Binder design against a YD repeat-containing protein

The target is a YD repeat-containing protein from Alphaproteobacteria, possibly a single domain of it.

Target sequence: MNASVFDSVLLRDALGVSELMTSRYAYDANGNVEYIGLAKPGTSEDAPGWLIRKIAYDAQQRPASIKFPDGRANIGQVWDARAGYTYL

Starting minibinder sequence: SNEERRRRIRRAMRILERLMRELREWLERNEDGPDGGAARMIYIIIHSPLLFYYLHLQEMLDEIDAND

Structure prediction before any mutation:
């Protein structure tokens, strides 16, 4: 149930939110996306305002986990500090 | 009015909660299948903007309450 509503509403909302965000991607040594960051447009990489997720990969380089700093989703992170957080 | 703004924001937040819940359920159905890695990446791509907007709406509610 909701598959058609899911497709249309989700796509519209995701596209709208993505257009209102600045984003950063950082890659591991294998070329896989390791960090994804989102913030309001104009937010500096060294300023608070980022929602950051870390992606861990298994031995077959498939995404295996997706974690937040201290296990909590919030917008107060600093992109340049991404490697220093504890991801839970 | 501020009460009307709060009501619209809360409605938007409820919609986002539903979408994120449905997306999580989709992920749970697909993450152990043959395309599980792709499913996780699709989930991240779609979920992250929804979550950001949800948290932003929460900040707006907090701001309204602080100025009320």
């Amino acid at each position: 149930m909701n598959a058609s509503v899911f497709d249309s509403v989700l796509l519209r909302d995701a596209l709208g939110v993505s257009e209102l965000m600045t984003s950063r991607y950082a890659y591991d040594a294998n070329g896989n996306v390791e960090y994804i960051g989102l913030a309001k447009p104009g937010t500096s990489e060294d300023a608070p305002g980022w929602l950051i997720r870390k992606i861990a990969y298994d031995a077959q380089q498939r995404p295996a986990s997706i974690k937040f700093p201290d296990g909590r989703a919030n917008i107060g992170q600093v992109w340049d500090a991404r490697a220093g957080y504890t991801y839970l | 009015s501020n009460e009307e703004r709060r009501r619209r924001i809360r409605r938007a937040m409820r919609i986002l909660e539903r979408l994120m819940r449905e997306l999580r359920e989709w992920l749970e159905r697909n993450e152990d299948g043959p395309d599980g890695g792709a499913a996780r990446m699709i989930y991240i791509i779609i979920h992250s903007p929804l979550l950001f907007y949800y948290l932003h709406l929460q900040e707006m509610l907090d701001e309204i309450d602080a100025n009320d």

All structures and binding effects here are computed predictions, not measurements.

1. Relative to the starting design, would F52Q+E59D be expected to raise or lower binding? Phe52 and Glu59 lie in the binder's second helix, their contacts unknown because the start cannot be placed reliably on the target. Result: Lower it, most likely. The variant's placement is also uncertain. Losing an aromatic ring may cost hydrophobic contact, but either swap could be responsible. The start remains the incumbent, the design each round builds on until another beats it.

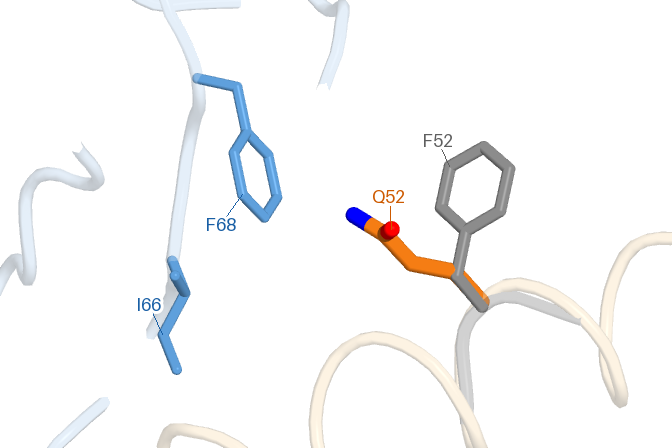
F52Q near target Ile66 and Phe68, with the old binder overlaid on the new pose, the old side chain gray, the new one orange and target residues blue. Only one of the repeated predictions is pictured each time, with dashes for its possible hydrogen bonds; the discussion ignores those that don't recur across predictions.

2. Does S48W+L51Y, which puts large rings in place of the second helix's Ser48 and Leu51, strengthen, weaken or preserve binding? Result: Weakens, by this estimate. No dependable binding geometry emerges, so excess bulk is only a guess at the cause.

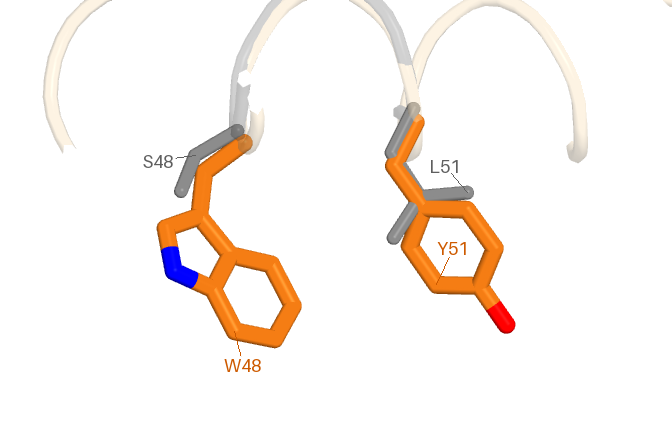
S48W+L51Y, with the old binder overlaid on the new pose and no target residue near enough to draw.

3. If I introduce P49D, replacing the second helix's Pro49 with an acid, does binding go down? Result: Yes, it is predicted to drop. Removing proline often helps a helix, but aspartate is itself a poor helix former, and its charge may not suit this spot. The pose is too uncertain to tell.

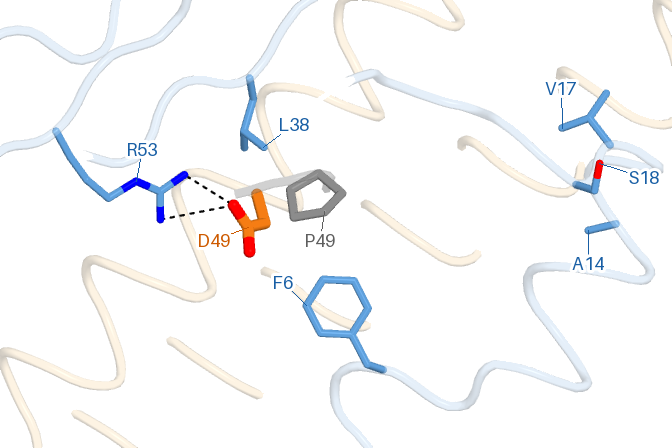
P49D with target residues including Val17, Leu38 and Arg53.

4. Would S48E+E59D, which makes binder Ser48 acidic and shortens Glu59, be expected to raise or lower binding? Result: Lower it, most likely. There are still no trustworthy contacts to explain why.

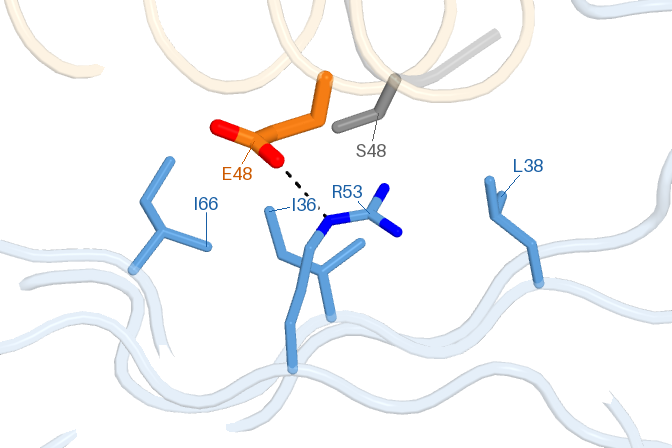
S48E with target Ile36, Leu38, Arg53 and Ile66.

5. What is the best estimate for L51M+Y53R, which makes binder Leu51 more flexible and trades the Tyr53 ring for a positive charge? Result: Binding weakens, by this estimate. The binder's position stays unresolved, though a less hydrophobic helix face is a possible cause.

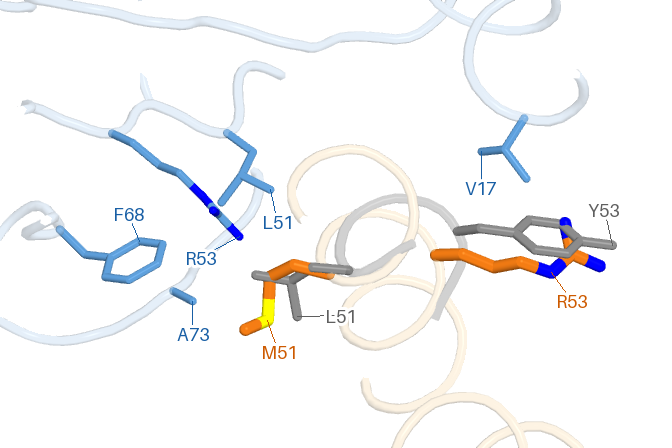
L51M+Y53R with target residues including Val17, Leu51 and Phe68.

6. If I introduce S48Q+L51F, enlarging binder Ser48 and Leu51 without adding charge, does binding go down? Result: Yes, predicted binding drops. Without a credible pose, neither swap can be singled out.

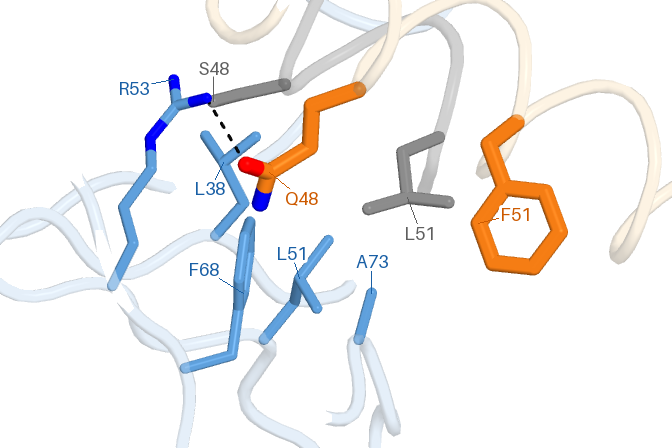
S48Q+L51F with target residues including Leu38, Arg53 and Phe68.

7. Would S48T, which adds a methyl group to binder Ser48 and keeps its hydroxyl, be expected to raise or lower binding? Result: Raise it, most likely. The binder now has a defined pose, with Thr48 resting against target Leu38 and Arg53 and hydrogen bonding to that arginine. Threonine probably suits this partly polar patch by offering both kinds of contact in little space. This design becomes the incumbent.

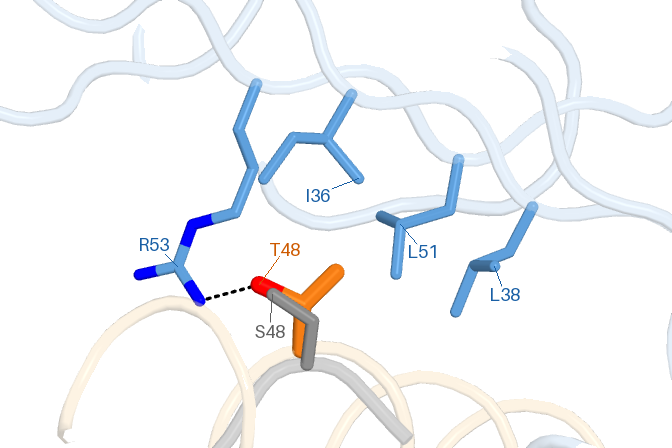
S48T with target Ile36, Leu38, Leu51 and Arg53.

8. Does M41A strengthen, weaken or preserve binding? Met41, in the binder's second helix, lies against target Tyr57 and Pro63. Result: Weakens it greatly, by this estimate. The pose becomes unreliable, suggesting that methionine supplies a hydrophobic anchor that alanine is too short to provide.

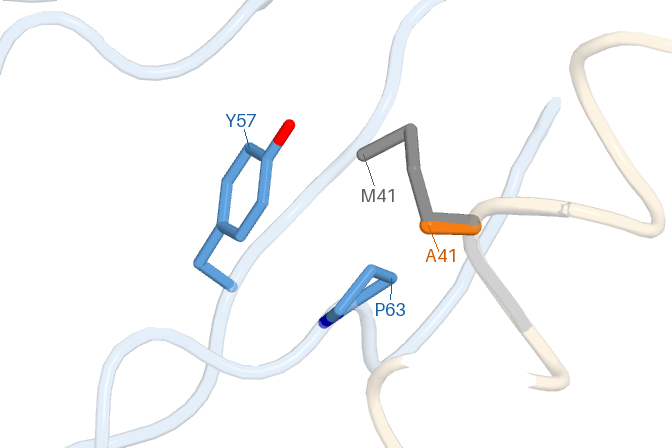
M41A overlaid on the earlier pose, beside target Tyr57 and Pro63.

9. If I introduce H56W, does binding go down? His56, farther along the same helix, only grazes target Lys40 and Ile75. Result: No, it is predicted to go up. Trp56 lies against target Leu15, Val17 and Lys40, and binder Glu59 gains a salt bridge to that lysine. Binder Leu23, Ile42 and Pro49 lose touch with target Val5, Phe6 and Ser18, respectively, but the broader ring and new charge pair apparently outweigh this. The swap joins the incumbent.

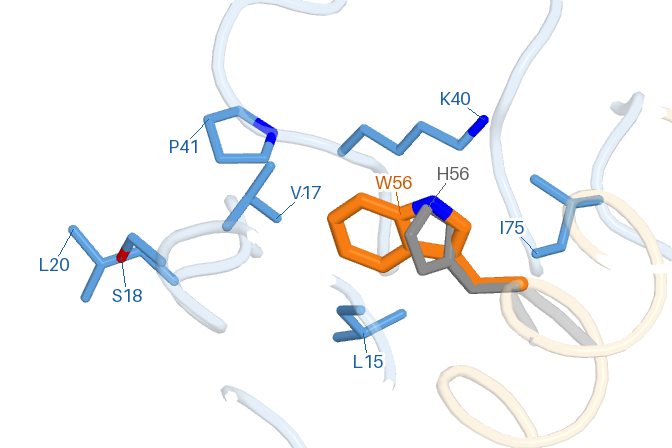
H56W near target Leu15, Val17 and Lys40, with the old binder overlaid on the new pose.

10. Would L51E+L57N be expected to raise or lower binding? Binder Leu51 touches the target's own Leu51, Phe68 and Ala73, while binder Leu57 meets target Ala14 and Leu15. Result: Lower it sharply, most likely. The binder can no longer be placed with confidence. Burying polar groups against these nonpolar patches is probably costly, though each swap's share is unknown.

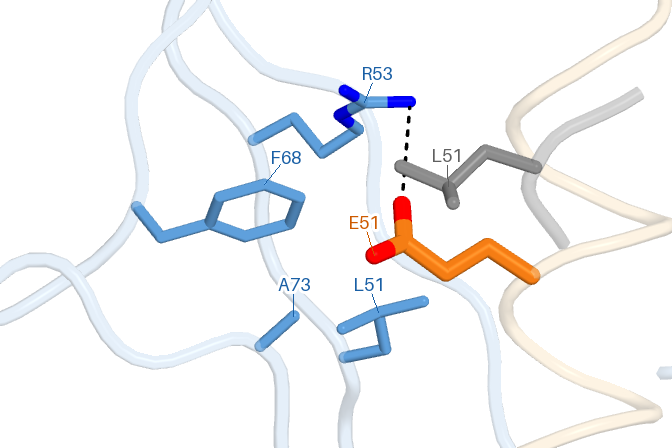
L51E with target Leu51, Arg53, Phe68 and Ala73.

11. What is the best estimate for F52M+L55Y? Binder Phe52 nestles among target Met21, Leu38, Ala39, Lys40, Leu51 and Ile75; binder Leu55 meets target Leu51, Ala73, Asn74 and Ile75. Result: Binding weakens greatly, by this estimate, and no reliable pose remains. Methionine may fill the ring's pocket poorly, tyrosine may crowd its neighbors, or both.

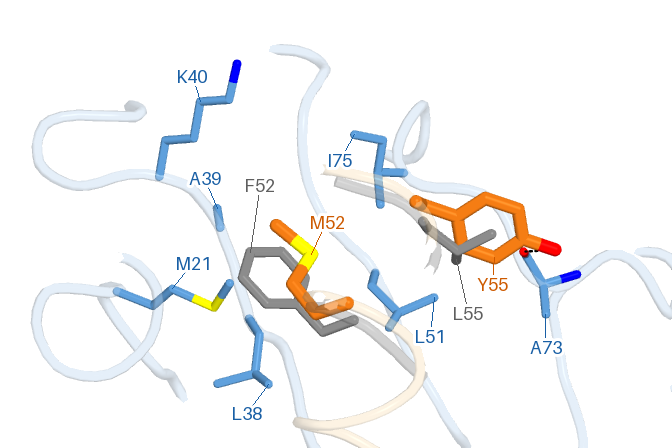
F52M+L55Y with target residues including Met21, Leu38, Leu51 and Ile75.

12. If I introduce I44N, does binding go down? Ile44, in the binder's second helix, sits on target strand residues Ile55 and Ile66. Result: Yes, predicted binding drops steeply. The placement turns uncertain, probably because a polar amide is a poor partner for two isoleucines.

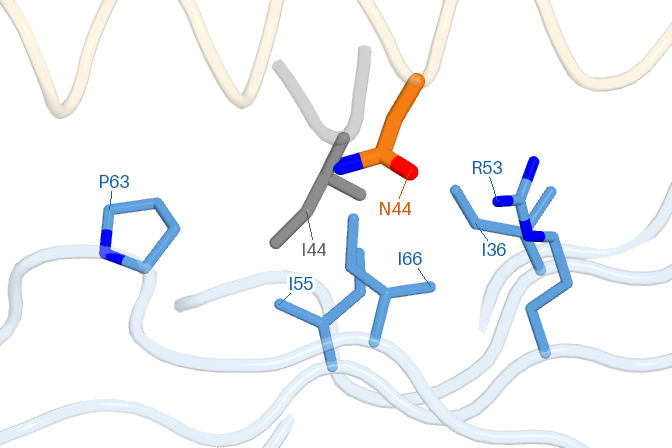
I44N with target residues including Ile55, Pro63 and Ile66.

13. Would R11V+E59Y be expected to raise or lower binding? Arg11, in the binder's first helix, has no lasting target contact, while binder Glu59 pairs with target Lys40. Result: Probably lower it, though this prediction carries some doubt. Neither new residue holds a target contact. Losing the Lys40 salt bridge may cost more than is gained from a new one between binder Arg18 and target Asp7.

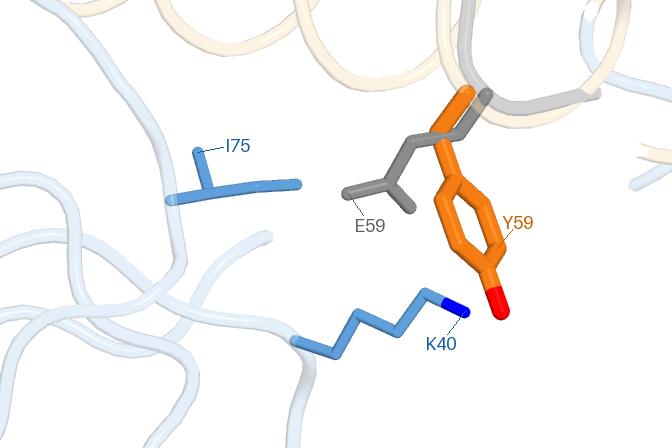
E59Y with target Lys40 and Ile75.

14. Does H47D+P49K strengthen, weaken or preserve binding? In the binder's second helix, His47 hydrogen bonds to target Arg53, and Pro49 touches target Leu38. Result: Strengthens, by this estimate. Asp47 forms a salt bridge with target Arg53, and Lys49 reaches target Met21 as well as Leu38. Binder Ile44 gains target Pro63, while binder Leu51 loses target Leu51. The charge pair may help, as may lysine's long, helix-friendly chain, which the aspartate of round 3 lacked. Their effects cannot be separated, and both swaps enter the incumbent.

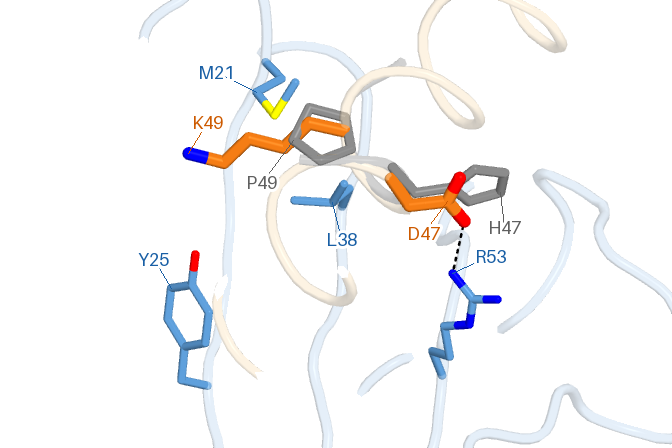
H47D+P49K with target Met21, Tyr25, Leu38 and Arg53.

15. If I introduce R40I, does binding go down? Arg40, in the binder's second helix, leans on target Pro63. Result: No, it is predicted to hold about steady. Ile40 keeps that contact, suggesting that it needs no charge. The incumbent retains arginine.

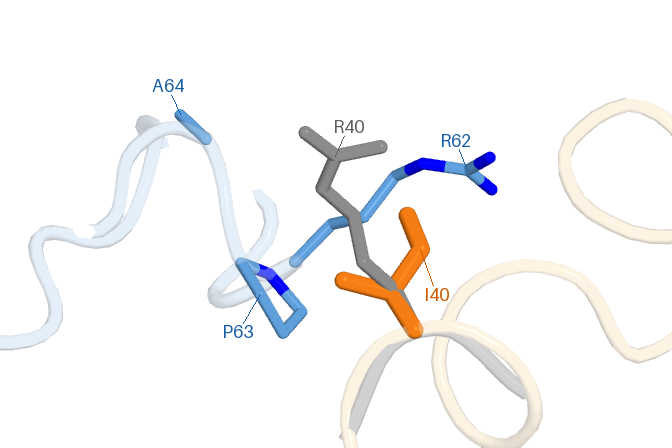
R40I with target Arg62, Pro63 and Ala64.

16. Would Y53L+L55M be expected to raise or lower binding? Binder Tyr53 covers target Leu11, Leu15, Leu20 and Met21; binder Leu55 touches target Leu51, Ala73 and Ile75. Result: Lower it, most likely. The pose shifts, Leu53 reaches only target Val17 and Met21, and Met55 trades target Leu51 for Asn74. Binder Leu23 and Leu51 pick up target Leu10 and Leu51, respectively. Losing the ring's cover over the target leucines may explain the decline, though neither swap is tested alone.

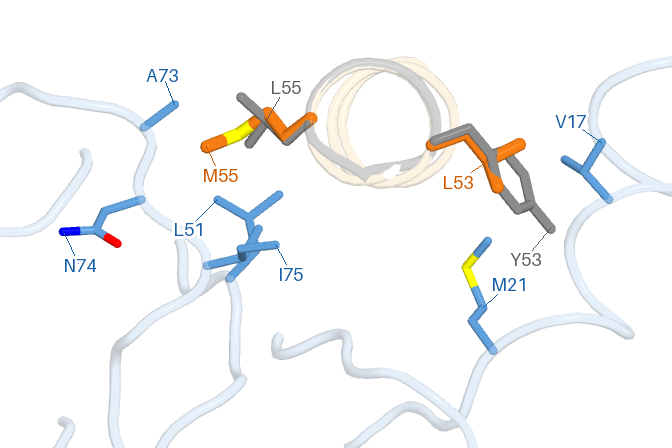
Y53L+L55M near target Val17, Met21 and Ile75, with the old binder overlaid on the new pose.

17. What is the best estimate for R40F+I45A? Binder Arg40 touches target Pro63, and binder Ile45 just brushes target Tyr25 and Ile36. Result: Binding weakens, by this estimate. Phe40 spreads across target Pro63 through Ile66, while Ala45 has no stable contact. Binder Leu19 and Leu51 gain target Phe6 and Leu51, but binder Met41, Ile44 and Lys49 lose target Tyr57, Pro63 and Leu38, respectively. The new packing may come at the expense of more useful contacts.

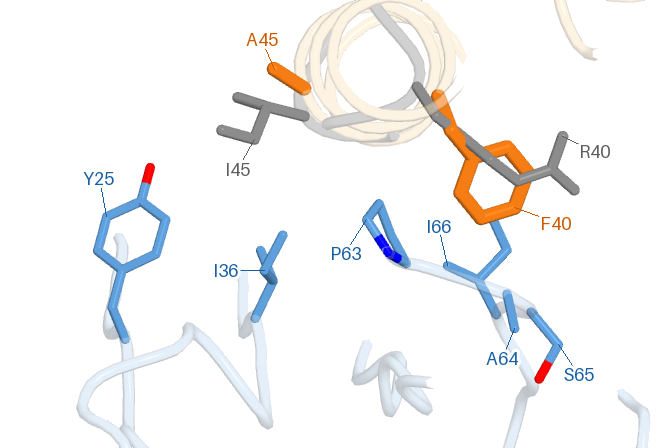
R40F+I45A with target Tyr25, Ile36 and Pro63 through Ile66.

18. If I introduce W56F, does binding go down? Binder Trp56 spans target Leu15, Val17, Lys40 and Pro41. Result: Yes, it is predicted to drop. Phe56 keeps only target Lys40. Like histidine, phenylalanine seems too small to bridge this site.

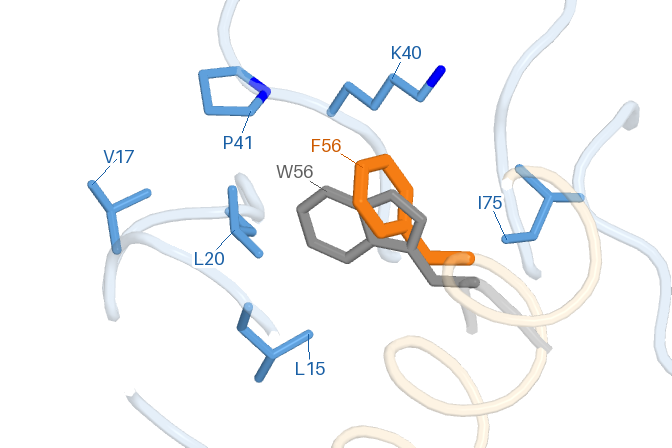
W56F with target residues including Leu15, Val17, Lys40 and Pro41.

19. Would F52E be expected to raise or lower binding? Binder Phe52 still occupies the pocket of target Met21, Leu38, Ala39, Lys40, Leu51 and Ile75. Result: Lower it sharply, most likely. No dependable pose survives. The largely nonpolar pocket appears to favor a ring over an acid, consistent with the paired swaps that put glutamine or methionine here.

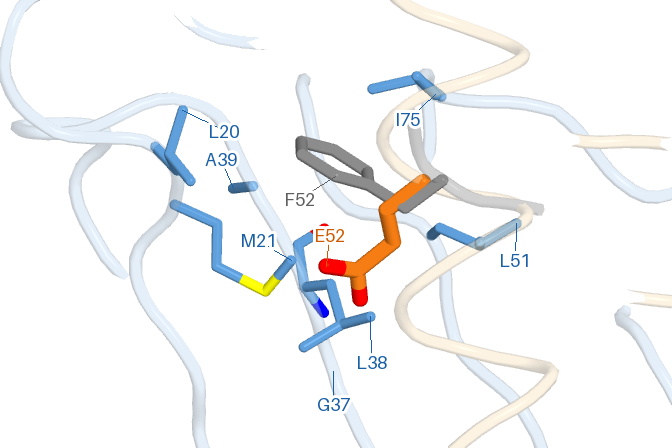
F52E overlaid on the earlier pose, near target Met21, Leu38, Leu51 and Ile75.

The best design carries H47D+S48T+P49K+H56W. It is predicted to bind far better than the start, with a confidently modelled interface.

Final sequence: SNEERRRRIRRAMRILERLMRELREWLERNEDGPDGGAARMIYIIIDTKLLFYYLWLQEMLDEIDAND

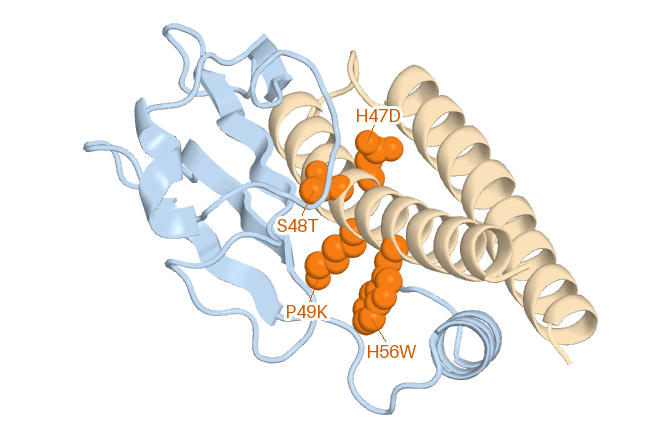
The final complex, with the target pale blue, the binder pale orange and side chains that differ from the start as orange spheres.

The predictions favor a binder whose second helix presents a broad hydrophobic face, supported by first-helix Ala12, Ile15 and Leu16 against target Leu10 and Leu11. Single swaps argue for a long nonpolar side chain at binder position 41, a branched hydrophobic one at 44, compact threonine at 48, phenylalanine in the pocket at 52 and tryptophan's full reach at 56. Paired swaps suggest, less directly, keeping binder Leu51, Tyr53, Leu55 and Leu57.

Around that face, the predictions favor acids at binder positions 47 and 59, opposite target Arg53 and Lys40, and lysine at 49, although this evidence also comes from pairs. Binder position 40 accepts arginine or isoleucine. The changes to avoid are putting polar groups on the hydrophobic anchors, shrinking those anchors, and adding contacts that displace established ones.